Designing a nanobody against a Clostridium DUF1659 protein

An aspartate, with its negative charge, sits in a loop that joins a helix to a strand in our target, a DUF1659 domain-containing protein from Clostridium. The binder is a nanobody, numbered sequentially along its chain rather than by an antibody convention.

Target sequence: MEAKKDPKSTSLVIELKSGTNDSGADTFKKKSFSNVKVDAPINNILIVATAIASLLDAPIRNIMLNEVSILSEA

Starting nanobody: QVQLVESGGGLVQAGGSLRLSCAVSGRTDSVQTTGWFRQAPGKEREFVAGITRLGGATYVADSAKGRFTISRDNAKNSVYLQMDSLKPEDTALYYCAANDYYSYRKVRRVDFYAYWGQGTQVTVSS

Here is the predicted structure of the unmutated complex.
Amino acid sequence: MEAKKDPKSTSLVIELKSGTNDSGADTFKKKSFSNVKVDAPINNILIVATAIASLLDAPIRNIMLNEVSILSEA
Amino acid sequence: QVQLVESGGGLVQAGGSLRLSCAVSGRTDSVQTTGWFRQAPGKEREFVAGITRLGGATYVADSAKGRFTISRDNAKNSVYLQMDSLKPEDTALYYCAANDYYSYRKVRRVDFYAYWGQGTQVTVSS
């Protein structure tokens, strides 16, 4: 059996500190930005993500990608 | 926990150079931002330079632009401050500081940083 993986979508996710809970631990929220081209170079994605981060007031923990691919028989 | 140990301070004549090192240990993979601050006698601790893991961005205080360069060596878990064209006004205790977060607006603020070293003295004679 031959299988293939085809990229379907990519979204940029910025993980932000949203506050602290009653125990003093940090809490987080995620902002997602869809419409990232599935073949975009990673360096270009990071440049754009860093520019977006500079506009956000909240501290940033991580910049991440969500990637979805379709699996099928070739 | 993150621990920070500064080194490289000393006595130097005006116009000279020093390279400060900040060795980072503990949960080094969680550190997003590392900064250098300094405190002269009778003055408040002030921002000198900062570096982040996001995009390799660096920040340098106006008083140090063109003279000081901050860099990072991930293999050694170390951050460096190259100080050139030193002036007597640069005399201070220099602190390394770190945080698990990046914030464009807060990178220059003392209260942003969660981890601090004990400092290394830099003295610039005329």
């Amino acid at each position: 059996m031959e299988a293939k993986k085809d990229p379907k979508s990519t979204s940029l996710v910025i993980e932000l500190k949203s506050g602290t809970n009653d125990s003093g631990a940090d809490t987080f929220k995620k902002k997602s930005f869809s419409n990232v081209k599935v073949d975009a170079p990673i360096n270009n994605i990071l440049i754009v993500a860093t520019a977006i981060a500079s506009l956000l007031d909240a501290p940033i923990r991580n910049i991440m990608l969500n990637e979805v691919s379709i699996l099928s028989e070739a | 926990q993150v621990q920070l140990v500064e080194s490289g301070g000393g006595l130097v004549q005006a116009g000279g150079s020093l390279r400060l090192s900040c060795a980072v240990s503990g949960r080094t993979d969680s550190v997003q931002t590392t900064g250098w601050f300094r405190q002269a006698p009778g003055k408040e601790r002030e921002f000198v330079a900062g570096i982040t893991r996001l995009g390799g961005a660096t920040y340098v205080a106006d008083s140090a632009k063109g003279r000081f360069t901050i860099s990072r060596d991930n293999a050694k878990n170390s951050v460096y401050l190259q100080m050139d064209s030193l002036k007597p006004e640069d005399t201070a205790l220099y602190y390394c500081a770190a945080n698990d977060y990046y914030s464009y607006r807060k990178v220059r603020r003392v209260d942003f940083y969660a981890y601090w070293g004990q400092g290394t003295q830099v003295t610039v004679s005329s």

Every structure here, like every gain, loss or tie, is a computational estimate and not a measurement.

The aspartate is the target's Asp57, and at the start it forms a salt bridge with the binder's Arg105. Also in CDR3, Tyr101 and Tyr102 meet the target strand carrying Ile60, and Tyr104 rests on the helix. Gln32 of CDR1 and Leu54 of CDR2 reach further along that strand. Each step changes the binder and is compared with the current lead, initially this starting design.

Step 1, Y104L + R105H, leaves predicted affinity about level. Leu104 lies against the target's Ser54 as the tyrosine did, while His105 gives up the salt bridge and only grazes the target's Ser54, Leu56 and Asp57. Neither the ring nor the charge seems essential, and the current lead stands.

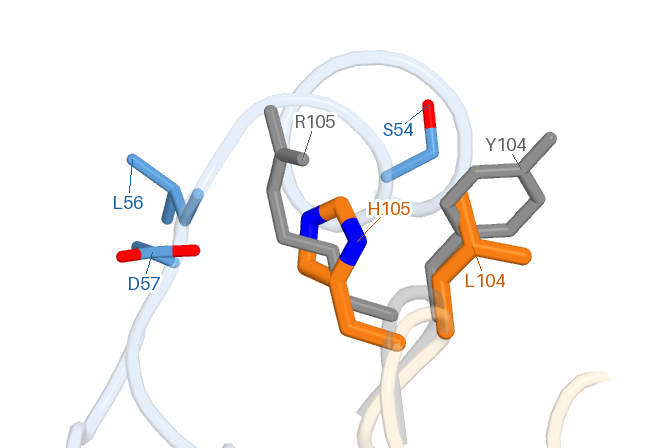
Y104L + R105H near the target's Ser54, Leu56 and Asp57, with old side chains gray, new ones orange and target residues blue. Here and below, any dashes link polar atoms that lie close in one sampled model; the text goes by what most predictions agree on, which may be fewer bonds.

In step 2, Y101E is expected to reduce affinity. The binder's Tyr101 lies against the target's Lys17, Phe28, Pro59, Ile60 and Arg61 and hydrogen-bonds to Asp26. With glutamate, no reliable pose emerges. A carboxylate is probably a poor match for the nonpolar part of this patch, and Asp26 may repel it.

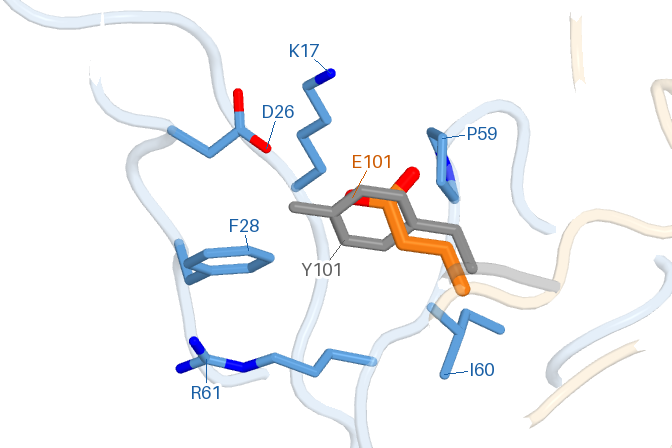
Y101E among the target's Lys17, Asp26, Phe28, Pro59, Ile60 and Arg61.

Step 3 tries R105N, which scores about the same as the current lead and is not kept. Asparagine hardly reaches the target's Asp57, so the salt bridge again disappears at little cost. Ion pairs near solvent often contribute little, because both charges are already well satisfied by water.

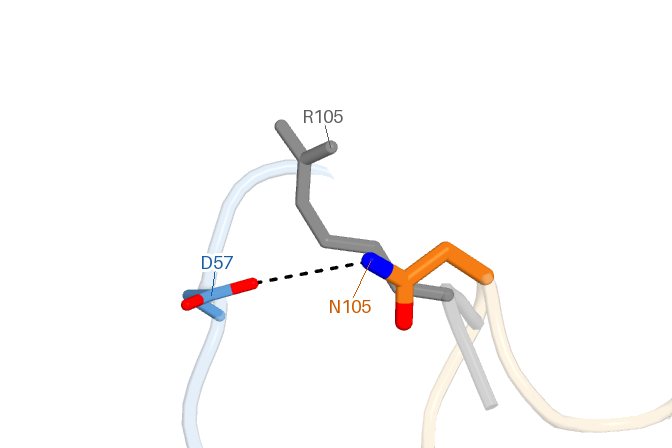
R105N beside the target's Asp57.

L54Y + Y101E, step 4, is predicted to bind worse. The binder's Leu54 had touched the target's Ile63, but the variant cannot be placed with confidence. Since Y101E is unfavorable alone, we learn little about tyrosine at 54, except that it does not rescue the design.

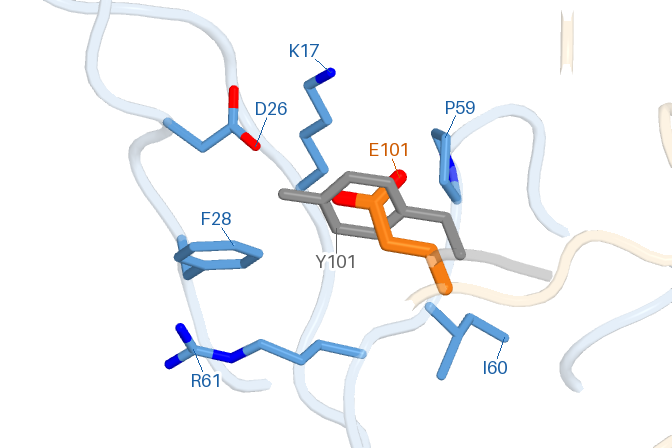
Y101E with the target's Asp26, Phe28, Pro59 and neighboring residues.

With A57M + S103Y in step 5, predicted affinity rises sharply. In CDR2, Ala57 had no stable contact, whereas Met57 reaches the target's Thr50. In CDR3, Ser103 only brushed the target loop, whereas Tyr103 covers Asp57, Ala58 and Pro59 and hydrogen-bonds to Asp57. The binder's Tyr102 also gains a hydrogen bond to the target's Ser54. Larger side chains plausibly fill unused space, though we cannot divide the credit. This becomes the current lead.

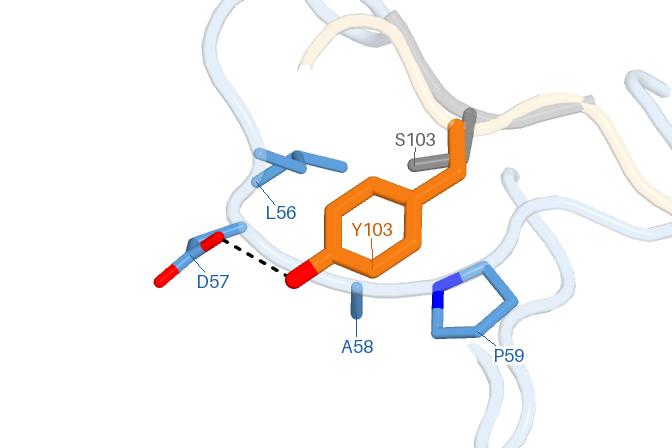
S103Y along the target loop from Leu56 to Pro59.

Step 6, M57A + Y103N, scores far below it. Both side chains shrink, removing the methionine that met the target's Thr50 and the ring that covered its loop, and the pose becomes uncertain. Asparagine can form hydrogen bonds, but that evidently does not make up for the combined loss.

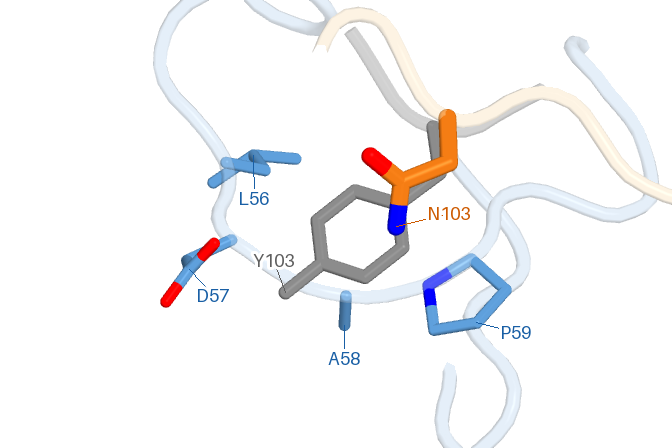
Y103N next to the target's Leu56, Asp57, Ala58 and Pro59.

G55P, in step 7, has little effect on predicted affinity. The binder's Gly55 barely met the target's Leu46 and Thr50; proline settles against both, and Met57 picks up the target's Ser54. However, the binder's Tyr102 loses its contacts with Ala53 and Ser54, and Tyr104 also leaves Ser54. Gains and losses along the helix may cancel, and the change is set aside.

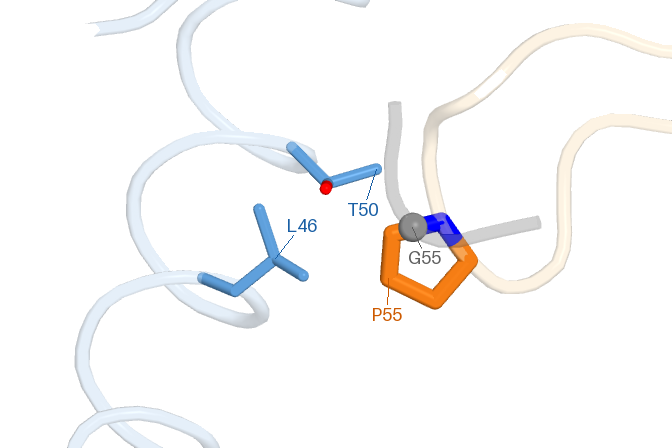
G55P facing the target's Leu46 and Thr50.

Step 8 makes Y101W + R105T and is far inferior by the score, with no dependable pose. It replaces both the tyrosine beside the target's Phe28 and the arginine paired with Asp57. Earlier replacements at 105 were tolerated, so suspicion falls on the bulkier tryptophan, but neither change is tested alone.

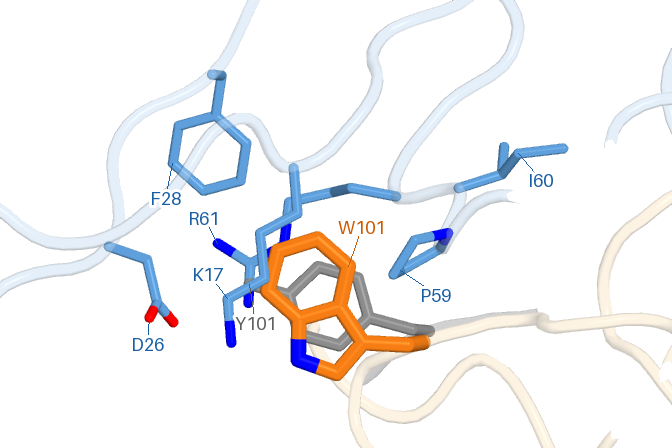
Y101W at the target patch that includes Lys17, Asp26, Phe28 and Pro59.

For step 9, L54Y + Y103D, predicted affinity falls steeply. The binder's Leu54 had lain against the target's Thr50 and Ile63, and Tyr103 against the loop; the new arrangement is unresolved. Tyrosine may crowd the first site, and aspartate would bring a like charge toward the target's Asp57. Either could be responsible.

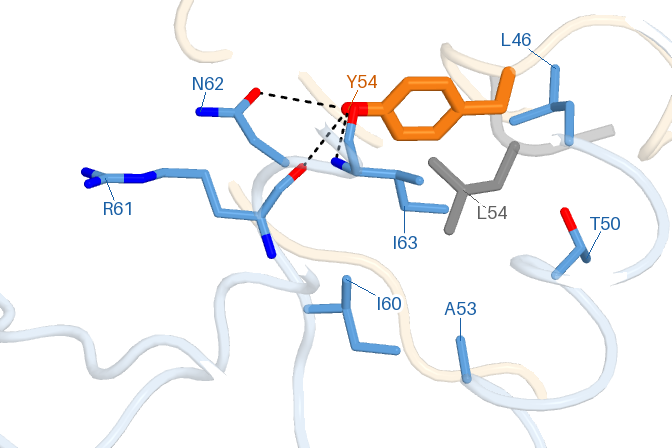
L54Y near the target's Leu46, Thr50, Ala53 and Ile60 to Ile63.

Step 10, Q32K, is expected to enhance affinity. Lysine keeps the glutamine's hydrogen bond to the backbone of the target's Arg61, though not its packing there. Elsewhere, the binder's Leu54 gains Leu46, Tyr103 adds a hydrogen bond to the Asp57 backbone, and Tyr104 gains Ala53, while Tyr102 loses Ala53 and its bond to Ser54. A charged donor may suit a backbone carbonyl, but the contacts give no single explanation. Lys32 joins the current lead.

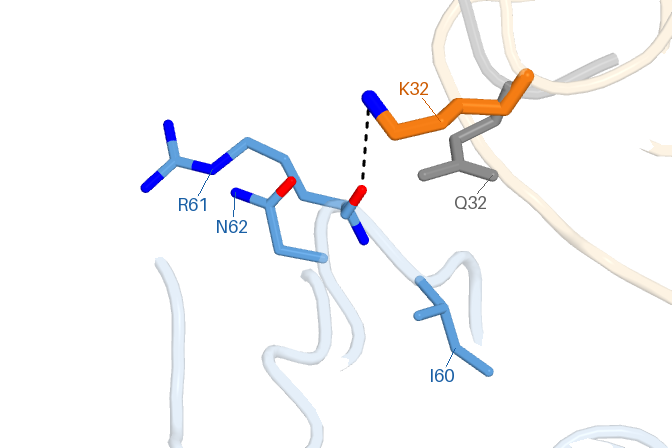
Q32K beside the target's Ile60, Arg61 and Asn62.

Y101N + Y103L is predicted to bind much worse in step 11. The binder's Asn101 retains only the target's Pro59 and Ile60, losing Phe28 and the rest of the patch. Leu103 still covers the loop but cannot make the tyrosine's hydrogen bonds to Asp57. Lost nonpolar surface and lost polar contacts may both count.

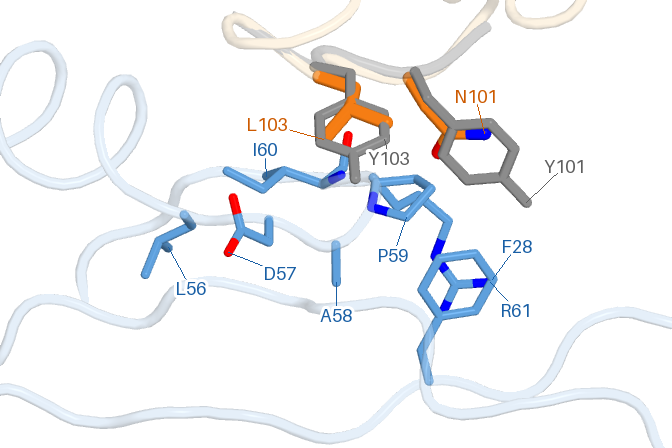
Y101N + Y103L with the target's Phe28 and the stretch from Leu56 to Arg61.

Step 12, A114S, is about even by the score and is not adopted. Neither side chain at this CDR3 position makes lasting contact with the target, so the added hydroxyl has no apparent partner there.

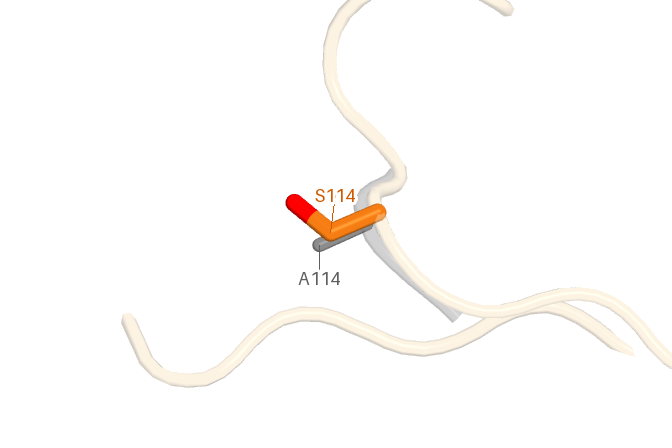
A114S, with no target residue close enough to be drawn.

In step 13, K32G + L54A is expected to reduce affinity greatly. Gly32 loses the hydrogen bond to the target's Arg61 backbone, and Ala54 no longer reaches its Leu46 or Ile63. The binder's Tyr102 gains Ile63, but Tyr103 loses its bond to the Asp57 backbone. Together, these positions appear to give CDR3 important support.

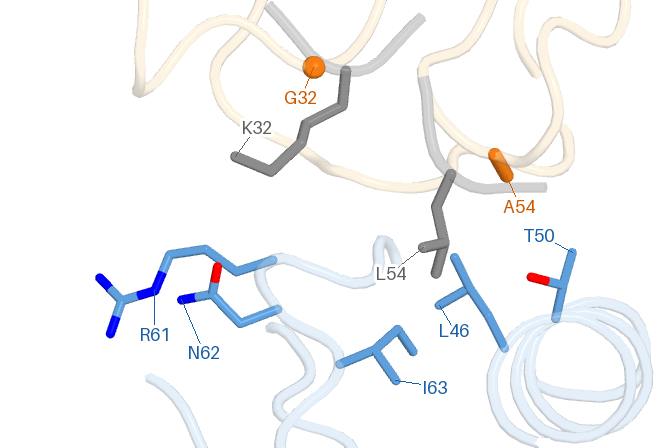
K32G + L54A near the target's Leu46, Thr50, Arg61 and Ile63.

Y101M, step 14, scores level with the current lead, which keeps its tyrosine. Methionine holds on to the target's Phe28, Pro59 and Ile60 while giving up Lys17, Arg61 and the hydrogen bond to Asp26. Compare this with glutamate: what matters most at 101 seems to be covering the nonpolar patch, which a flexible, hydrophobic chain can also do.

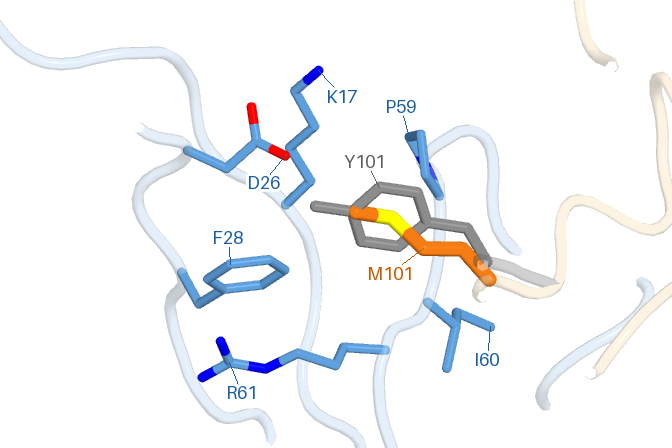
Y101M among the target's Lys17, Asp26, Phe28 and Pro59 to Arg61.

Step 15 combines G55P + R105Y and is superior by the score. The binder's Pro55 again sits against the target's Leu46 and Thr50, and Tyr105 trades the salt bridge for packing on Leu56 and Asp57. The binder's Leu54 shifts from Leu46 to Thr50, and Tyr104 loses Ala53. It is tempting to credit the tyrosine, since proline alone was neutral, but that test preceded Lys32. Both changes enter the current lead.

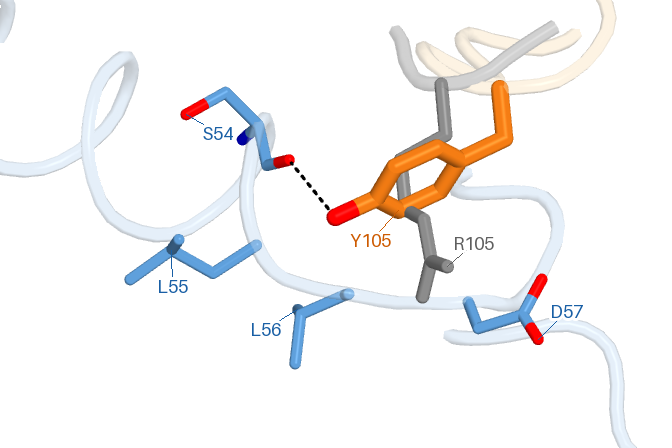
R105Y alongside the target's Ser54, Leu55, Leu56 and Asp57.

With P55L + M57K in step 16, predicted affinity falls. The new leucine keeps the target's Leu46 and Thr50 and adds Ile47, but the new lysine leaves Thr50 and only skims Ser54. The binder's Tyr104 regains Ala53, while Tyr105 loses Leu56. Losing proline's rigidity or methionine's nonpolar contact could outweigh the added packing.

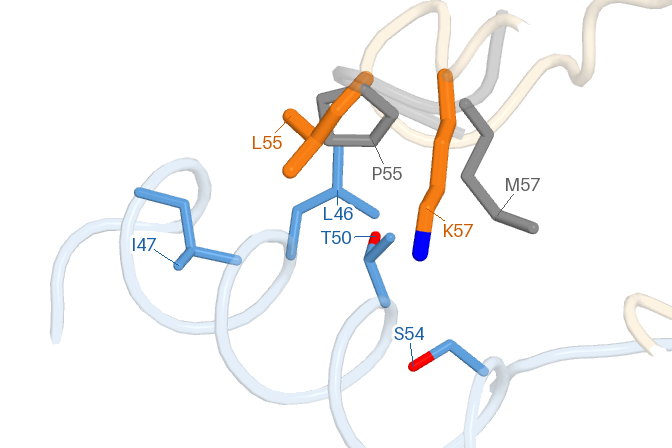
P55L + M57K by the target's Leu46, Ile47, Thr50 and Ser54.

Step 17, L54H + Y101D, scores far below the current lead. The nanobody adopts a different pose, in which its His54 makes a backbone hydrogen bond with the target's Arg61 instead of packing on Thr50 and Ile63. Asp101 has no persistent contact. This fits the earlier trouble with an acid at 101, although histidine may contribute.

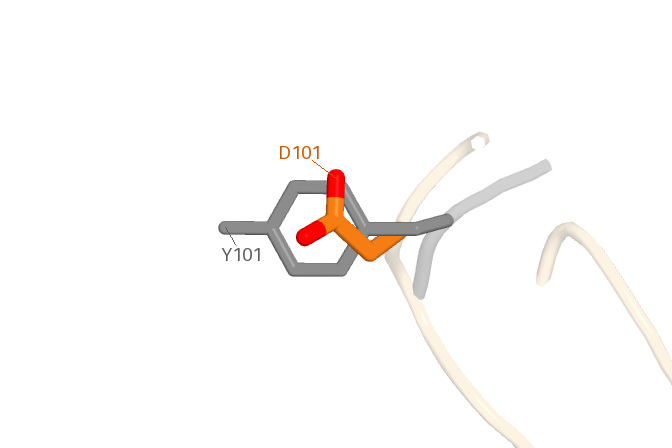
Y101D, with the old binder laid onto the new pose and no target residue close enough to be drawn.

The best design overall comes from step 15 and carries Q32K + G55P + A57M + S103Y + R105Y. It is predicted to bind far better than the start, with a confidently modelled interface.

Final nanobody: QVQLVESGGGLVQAGGSLRLSCAVSGRTDSVKTTGWFRQAPGKEREFVAGITRLPGMTYVADSAKGRFTISRDNAKNSVYLQMDSLKPEDTALYYCAANDYYYYYKVRRVDFYAYWGQGTQVTVSS

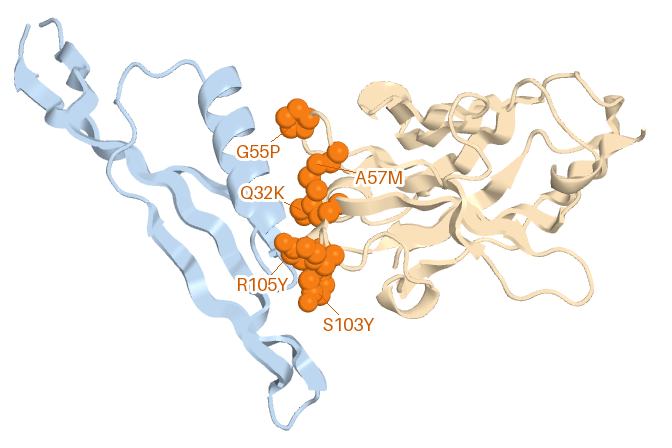
The final complex, with the target pale blue, the binder pale orange and side chains that differ from the start as orange spheres.

What does this target want? The predictions favor tyrosine or methionine at binder position 101, covering the target's Phe28, Pro59 and Ile60, with Tyr102 pairing backbone to backbone with Ile60. They favor tyrosine at 103, which both covers the target loop and hydrogen-bonds to Asp57, and lysine at 32, bonding to the Arg61 backbone. In CDR2 they favor nonpolar side chains, Leu54, Pro55 and Met57, against the target's Leu46, Thr50 and Ile63. Position 105 needs no salt bridge, and tyrosine does well there alongside Pro55.

The predictions argue most directly against glutamate at 101. From paired changes, and so less certainly, they also discourage aspartate, asparagine or tryptophan there, replacing Tyr103 or Leu54, stripping the side chain from 32, and putting alanine or lysine in place of Met57.